# Substitutions in a minibinder directed at ribosome-binding factor A

The starting design is a 73-residue minibinder that lays a helix and several β-strands against ribosome-binding factor A from Thermosulfidibacter takaii. All structures and binding outcomes described here come from computation, not experiment.

Target sequence: MMKGYKRTDRLAELIREEIADILISGSVKDLDIGFVTITRVKVSADLSFADVYFSVLDGSWDYTKQQLEMHRVEIQSYIGRDLRLKRLPKLRFFEDRSLEHVERIETLLKRIKDEEECS

Starting design: QPEGVRFEFRREDGKTIITLTFDESVSPETFRLYREILQDLARYLEARLNVDAEAEVISDNIIILTLERRESQ

A model of the two together, with the target as the first chain:
């Protein structure tokens, strides 16, 4: 029999949504990334860590990971503020290369950028 | 085009309209994945370009992404 929703599972989903919003909206100044999606977040049982899994749909994977790690503290600050967390789990970033159709989305994005620049 | 998804681009009344048409070889799960990604892409485009953008599901096999350049104030 399934029991109710775990507290860490709810926190993980809130963190996933918040990081995705921060990255899409461009709220973190000087964070130099393209189109990135957050596929999963796992929060450790003691709430010390949040493992953030991301996929890169536009941009370099290595550079994107570098950028996320470089701005980790600022990203954590936005999360803590927006979710009003008393304790901030430390973010750890992991690549998720399991998304299918990434190449087709990259092609679509390139075509969109070309159309908007030429018009 | 490969894998059962056809892209059509057109411009109409100052809007850029991209129609994605999925044939029957595309699973419902793959269609939903494209919907989610295109909805996020619309938000990303609005945040990074001076456009209004929307991804709208028209039918079980058609998604339309629309972009319109915002007027300068």
């Amino acid at each position: 029999m399934m029991k109710g929703y775990k507290r860490t599972d709810r926190l993980a989903e809130l963190i996933r949504e918040e990081i995705a919003d921060i990255l899409i909206s461009g709220s973190v100044k000087d964070l130099d990334i393209g189109f990135v999606t957050i596929t999963r977040v796992k929060v450790s049982a003691d709430l010390s860590f949040a493992d953030v899994y991301f996929s890169v749909l536009d941009g370099s994977w290595d550079y994107t990971k570098q950028q996320l790690e470089m701005h980790r503290v600022e990203i954590q600050s936005y999360i803590g503020r927006d979710l009003r967390l008393k304790r901030l789990p430390k973010l750890r970033f992991f690549e998720d290369r399991s998304l299918e159709h990434v190449e087709r989305i990259e092609t679509l994005l390139k075509r969109i950028k070309d159309e908007e620049e030429c018009s | 085009q490969p894998e059962g998804v056809r892209f059509e681009f057109r411009r109409e009344d100052g809007k850029t309209i991209i129609t994605l048409t999925f044939d029957e070889s595309v699973s419902p799960e793959t269609f939903r994945l494209y919907r989610e990604i295109l909805q996020d892409l619309a938000r990303y485009l609005e945040a990074r370009l001076n456009v209004d953008a929307e991804a709208e599901v028209i039918s079980d096999n058609i998604i339309i992404l629309t972009l319109e350049r915002r007027e300068s104030q």

The binder's strands meet the target's C-terminal helix: Phe7, Phe9 and Ile18 gather around target Leu108, while Glu3 and Val5 make polar contacts with target Arg104. From the binder's helix, Ile37, Asp40, Leu41 and Tyr44 surround target Phe35, and Tyr34 rests against target His101 and Ile105. Each candidate is made from the template, the best design so far, and compared with it.

(1) The first candidate carries G4N and T30I. Binder Gly4, in a loop, has no stable target contact, and Thr30, on the helix, grazes target His101. The variant gives predicted parity in affinity, and the template stays. Asn4 brushes target Arg104, Ile30 finds no partner, and binder Glu3 loses its salt bridge to Arg104, which suggests that this bridge is dispensable.

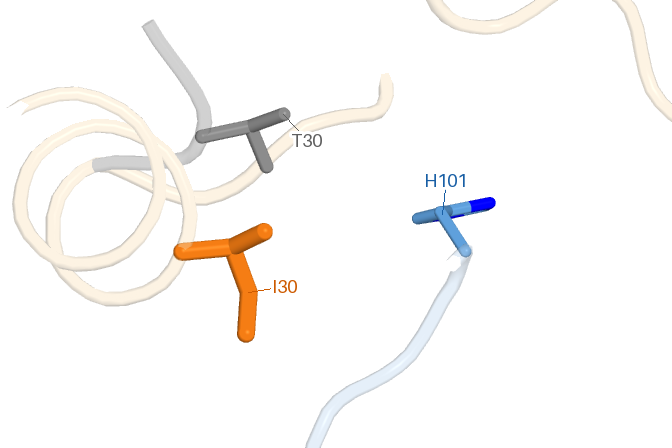
T30I is shown beside target His101, with the old side chain gray, the new one orange and target residues blue. The close-ups each come from a single predicted structure, whose polar contacts are dashed; the description keeps to bonds found in a majority of the models.

(2) E3K, L41F and R48D replace the glutamate paired with target Arg104, the leucine against target Phe35, and a helix arginine hydrogen-bonded to the backbone of target Ile33. With the binder so modified, its predicted affinity falls steeply. The complex cannot be modelled reliably, so the new contacts are unknown. Either charge reversal, or the added bulk at position 41, could be responsible.

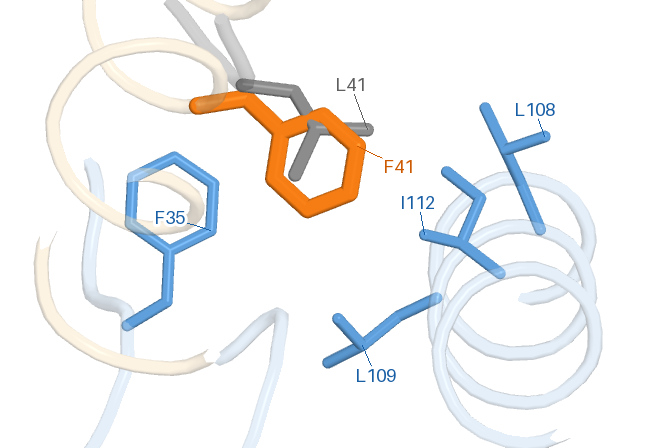
L41F is shown with target Phe35, Leu108, Leu109 and Ile112.

(3) T30S shortens the threonine that grazes target His101, and R69K replaces a fourth-strand arginine with no stable target contact. When binding is computed, the pair helps, and this candidate becomes the template. Ser30 lightly meets target Glu100, Lys69 just reaches target Glu116, and the salt bridge from binder Glu3 is lost. Attraction between lysine and glutamate may contribute, but such faint contacts do not really explain the gain.

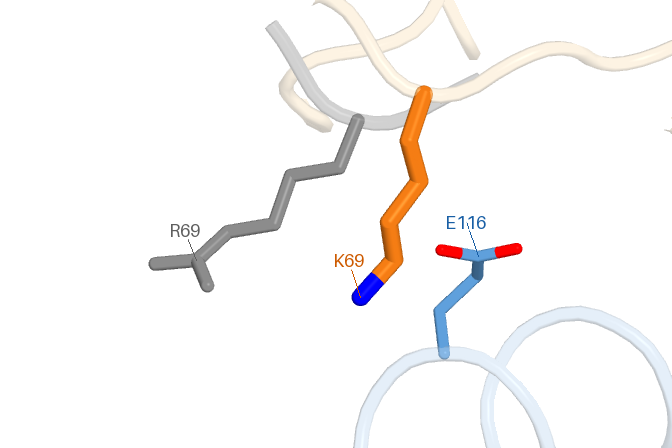
R69K is shown beside target Glu116.

(4) The next substitutions are F9M, L20W and Y44H. Phe9, on the first strand, lies against target Leu108, Arg111, Ile112 and Glu115; Leu20, on the second, skims target Leu108; and Tyr44 covers target Gly34 and Phe35. The changes are expected to lower affinity greatly, and no dependable binding mode emerges. Tryptophan may crowd the space left by leucine, although the three effects cannot be separated.

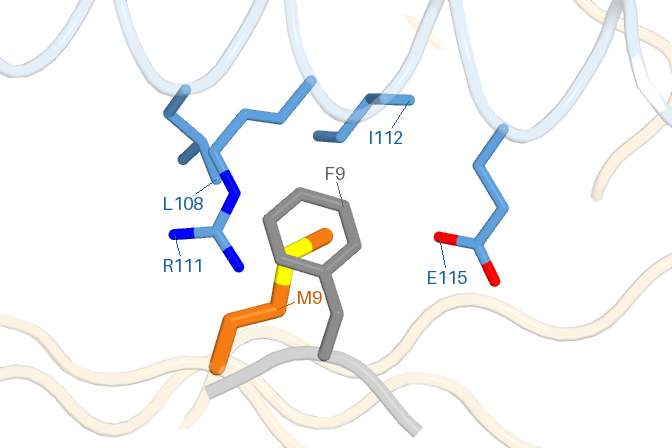
F9M is shown with target Leu108, Arg111, Ile112 and Glu115.

(5) L38R, L41F and Y44P all lie in the binder's helix, where Leu38 lightly contacts target Ile105 and Leu108, and Leu41 and Tyr44 flank target Phe35. The variant gives a large predicted loss of affinity, and its placement is uncertain. Proline interrupts helical hydrogen bonding and arginine brings charge into nonpolar surroundings, so either could unsettle the helix.

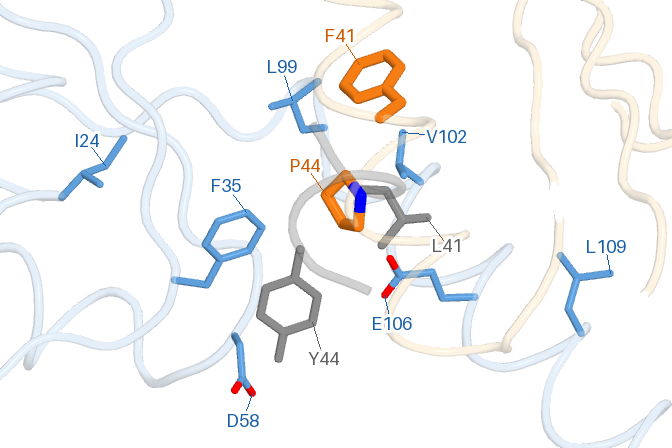
Y44P and L41F are shown with target residues including Ile24, Phe35, Asp58 and Leu109.

(6) V5G and F9I alter the first strand, where Val5 makes a backbone hydrogen bond with target Arg104 and Phe9 spans target Leu108 to Glu115. Through these substitutions, modelled affinity falls. Gly5 only brushes Arg104, and Ile9 keeps only target Arg111. Binder Pro2 and Gly4 take up contacts with Arg104, and binder Arg48 bonds to the backbone of target Ile24. These apparently fail to offset a more flexible strand and the shorter reach of isoleucine.

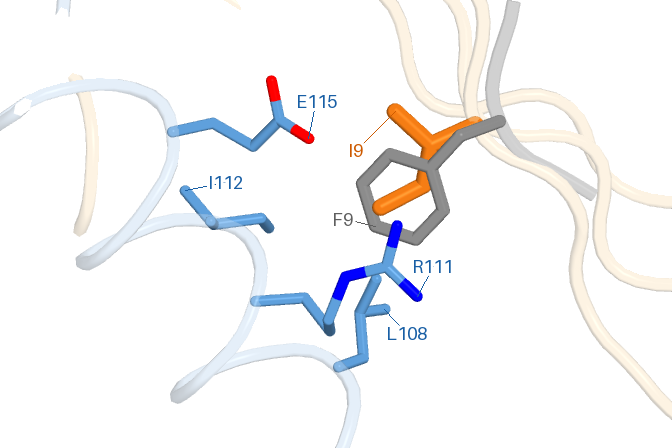
F9I is shown with target Leu108, Arg111, Ile112 and Glu115.

(7) This candidate combines E3Q, V26T and L33V. In the template, Glu3 grazes target His101 and Arg104, loop residue Val26 has no regular partner, and helix residue Leu33 rests on target Leu99. In the prediction, the set neither helps nor hurts binding. Thr26 packs against and hydrogen-bonds to His101, while Gln3 only skims His101 and Val33 only skims Leu99. The added and weakened contacts may cancel.

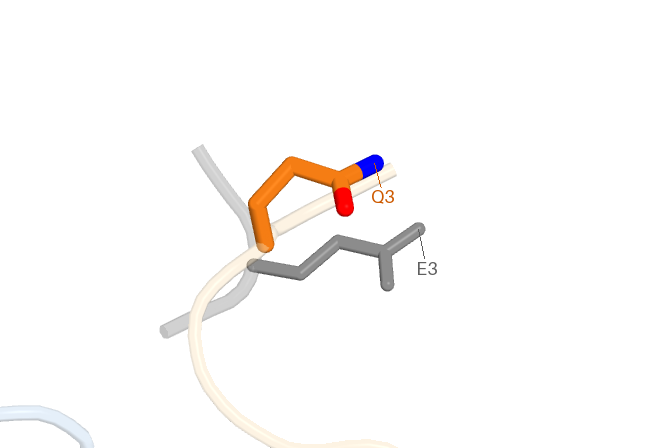
E3Q is shown with no target residue near enough to be drawn.

(8) Y34K and R48K place two lysines in the helix. Tyr34 lies against target His101 and Ile105 and hydrogen-bonds to the backbone of Glu100 and His101, while Arg48 in this template bonds to the backbone of target Leu23. The pair is expected to lower affinity sharply. Lys34 retains only packing against His101 and Lys48 has no lasting contact, although binder Leu41 gains target Leu109. A charge near nonpolar Ile105, the loss of the arginine's hydrogen bond, or both may account for the drop.

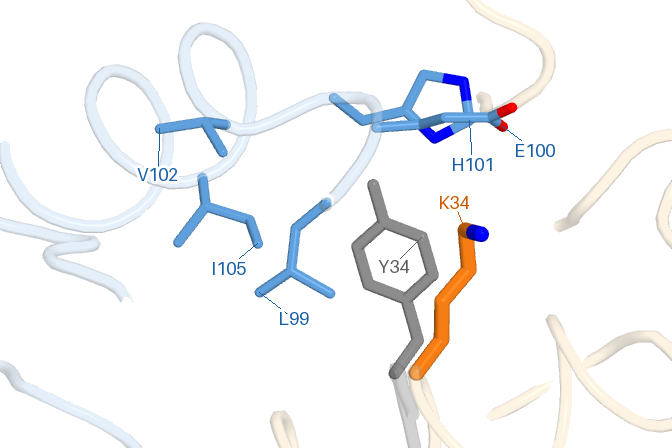
Y34K is shown with target Leu99, Glu100, His101, Val102 and Ile105.

(9) I18R, R43Y and Y44P come next. Ile18, on the second strand, contacts target Leu108 and Ile112; Arg43, on the helix, pairs with target Asp21 and leans on Ile24; and Tyr44 covers target Gly34 and Phe35. The predicted result is a large loss of affinity, with no trustworthy arrangement of the complex. A buried charge, a removed salt bridge and a helical proline are all plausible causes.

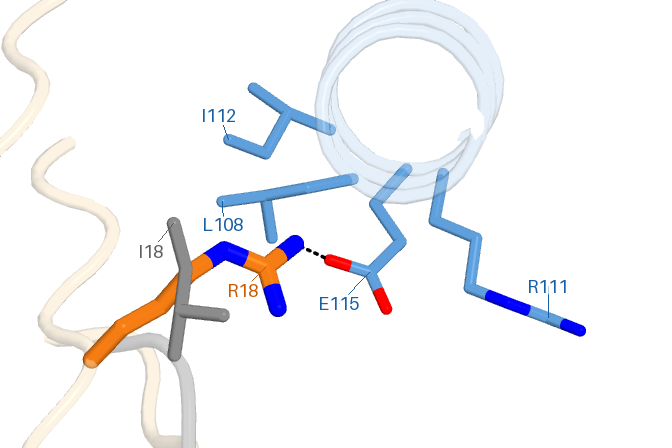
I18R is shown with target Leu108, Arg111, Ile112 and Glu115.

(10) G4Q and L41F enlarge a glycine that grazes target His101 and the leucine beside target Phe35. So modified, the binder's computed affinity falls steeply. Gln4 packs against and hydrogen-bonds to His101, and Phe41 touches target Phe35, Leu108, Leu109 and Ile112, but binder Val5 loses its backbone bond with target Arg104. More contacts need not mean a better fit: the ring may act as a wedge, or glutamine may displace the neighbouring strand.

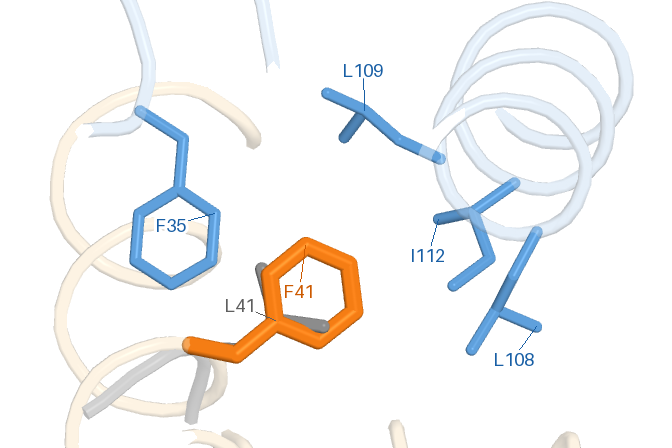
L41F is shown among target Phe35, Leu108, Leu109 and Ile112.

(11) L33M, Y34K and L41F change helix residues that meet, respectively, target Leu99, the target patch around His101, and target Phe35. Evaluated computationally, the combination hurts binding severely. No reliable complex is available to interpret. Both Y34K and L41F appeared in earlier large losses, which makes them the likelier causes.

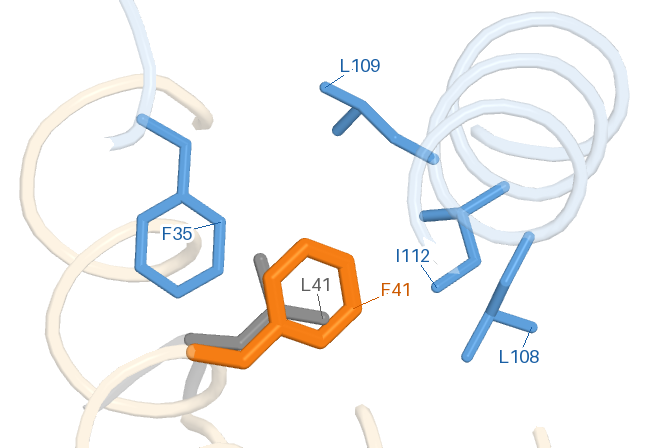
The L41F site is shown with target Phe35, Leu108, Leu109 and Ile112.

(12) G4N and R6Y replace peripheral residues: Gly4 skims target His101, and Arg6, on the first strand, skims target Arg104. The substitutions are expected to lower affinity. Asn4 brushes Arg104 and Tyr6 makes no stable contact. Farther away, binder Ile37 loses target Leu99 and binder Leu67 loses target Ile112. The local contacts explain little, and the binder may have shifted as a whole.

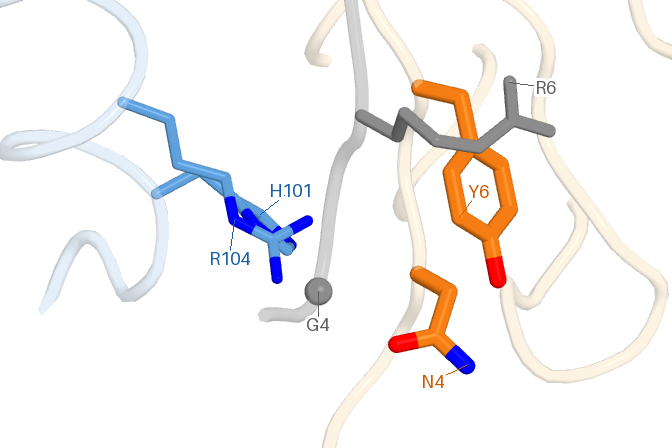
G4N and R6Y are shown with target His101 and Arg104.

(13) E3H and L33M exchange the glutamate that grazes target His101 and Arg104 and the leucine on target Leu99. The variant shows parity in predicted affinity. His3 makes a backbone hydrogen bond with His101 and lies against Arg104, Met33 keeps Leu99, and binder Leu41 gains target Leu109. Methionine seems an adequate stand-in for leucine, while the extra contacts bring no evident benefit.

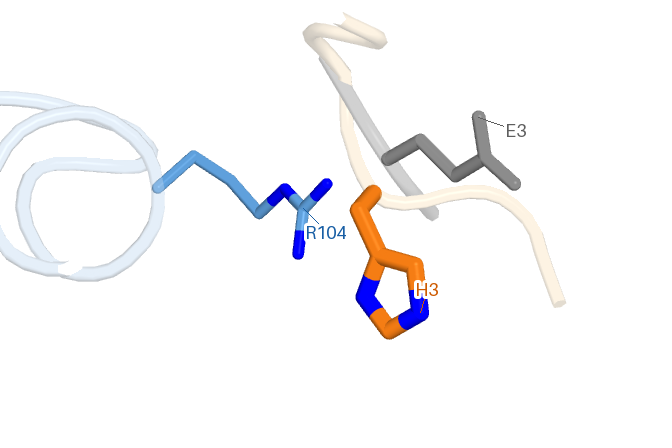
E3H is shown beside target Arg104.

(14) P2I, E3Q and Y44F affect a loop proline with no regular partner, the glutamate near target His101 and Arg104, and the tyrosine over target Gly34 and Phe35. With these modifications, predicted affinity falls. Ile2 remains free of the target, Gln3 makes a backbone bond with His101, and Phe44 keeps the tyrosine's partners, while binder Ile37 loses target Leu99. Since E3Q was tolerated earlier, the missing hydroxyl or proline may matter, but the contacts do not settle this.

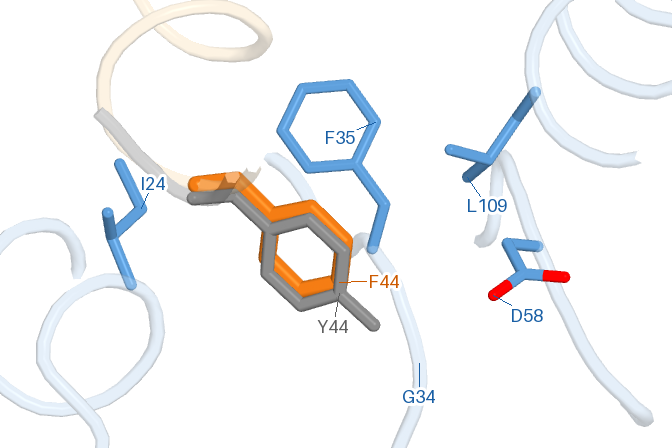
Y44F is shown with target Ile24, Gly34, Phe35, Asp58 and Leu109.

(15) R6Y and Y34N replace the arginine that skims target Arg104 and the tyrosine engaging target Glu100, His101 and Ile105. Modelled binding is neither helped nor hurt. Tyr6 has no stable partner, but Asn34 keeps the bond to the Glu100 backbone and the contact with Ile105. Binder Leu20, Val26 and Leu38 settle against target Leu108, His101 and Ile105, respectively, while binder Ile37 loses target Leu99. Position 34 thus appears not to require a ring.

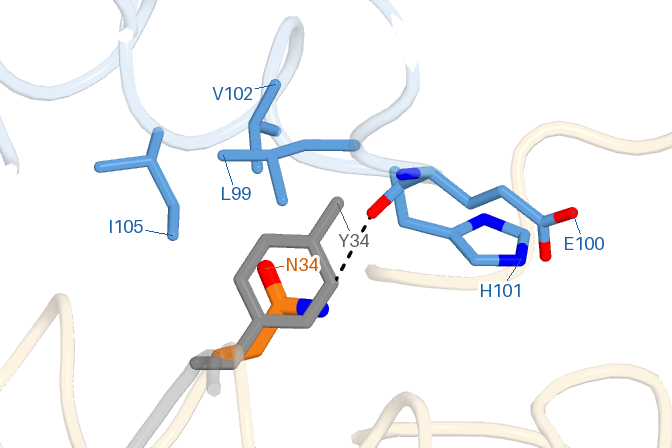
Y34N is shown with target Leu99, Glu100, His101, Val102 and Ile105.

(16) F9M and Y34I remove two aromatic rings, one against target Leu108, Arg111, Ile112 and Glu115, the other at target Glu100, His101 and Ile105. They are expected to raise affinity, and both enter the template. Met9 keeps all its predecessor's partners but Leu108, and Ile34 rests on His101. Binder Phe7 gains target Arg111, binder Leu20 closes on target Leu108, and binder Ser30 hydrogen-bonds to target Glu100. Slimmer nonpolar side chains may let their neighbours approach more closely, though neither substitution can be credited alone.

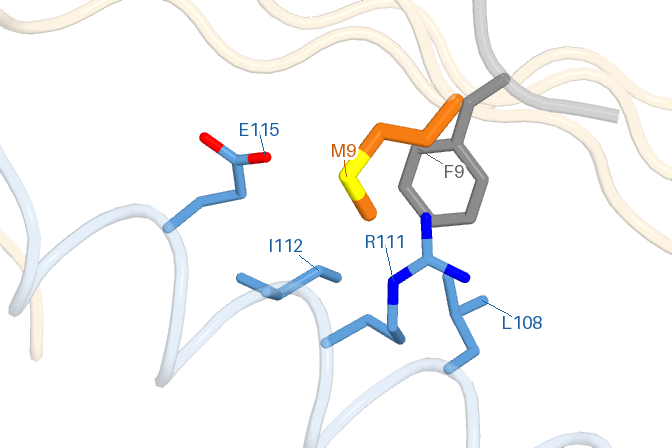
F9M is shown among target Leu108, Arg111, Ile112 and Glu115.

(17) G4P, L33Y and D40Q are made in the new template, where Gly4 has no stable contact, Leu33 grazes target Leu99, and Asp40 lies against target Ile24 and Phe35. The variant gives a predicted gain in affinity and becomes the template. Pro4 rests on target His101, and Tyr33 covers Leu99 and bonds to the backbone of target Glu100. Gln40 keeps the aspartate's packing and adds a hydrogen bond to target Thr37. Binder Phe7 and Ile37 gain target Arg104 and Leu57, respectively, while binder Ser30 loses its hydrogen bond. A stiffer loop and longer side chains that both pack and hydrogen-bond may share the credit.

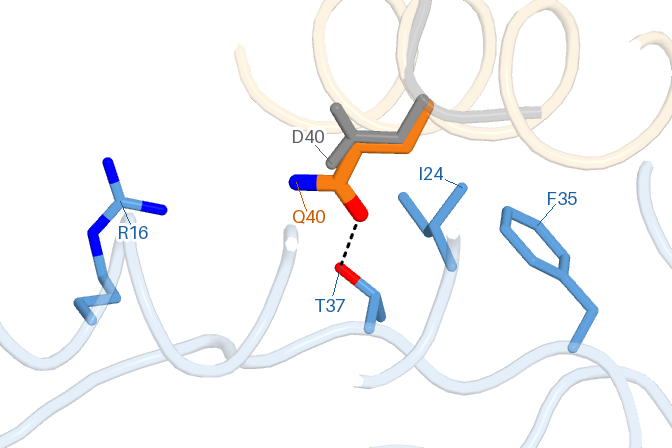
D40Q is shown with target Arg16, Ile24, Phe35 and Thr37.

The best design overall is candidate 17, which carries G4P, F9M, T30S, L33Y, Y34I, D40Q and R69K. It is predicted to bind far better than the starting design, and its interface is modelled with confidence.

Final design: QPEPVRFEMRREDGKTIITLTFDESVSPESFRYIREILQQLARYLEARLNVDAEAEVISDNIIILTLEKRESQ

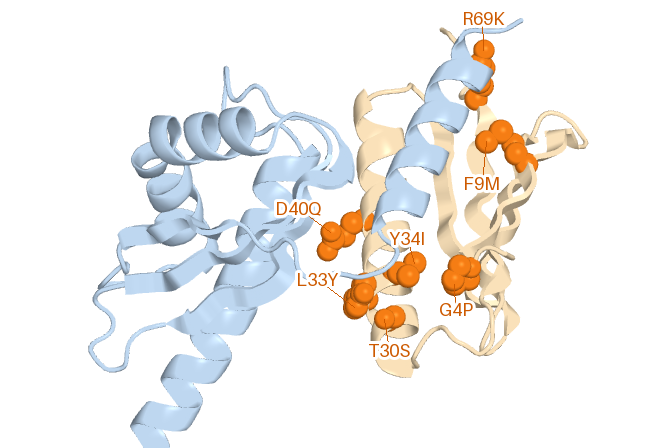
The final complex is shown with the target pale blue, the binder pale orange and side chains that differ from the start as orange spheres.

For this target, the predictions favor a binder that covers two largely nonpolar surfaces. Along the target's C-terminal helix, binder Phe7, Met9, Ile18, Leu20, Leu38, Leu45 and Leu67 supply hydrophobic side chains for target Ile105, Leu108 and Ile112, with Val5 making a backbone bond to target Arg104. Around target Phe35, the favored binder residues are aliphatic at 37 and 41, tyrosine at 44, and glutamine at 40, which also reaches target Thr37. The adjoining target loop, Leu99 to His101, is suited by binder proline at 4, tyrosine at 33 and an uncharged residue such as isoleucine at 34, whereas position 3 accepts several polar side chains.

The predictions disfavor phenylalanine at binder position 41, proline at 44 within the helix, positive charge at 18, 34 or 38, and glycine at 5 together with isoleucine at 9. Every candidate that replaces binder Tyr44 or Arg48 also fares worse. Because the substitutions were all made in groups, these preferences are inferences from combinations.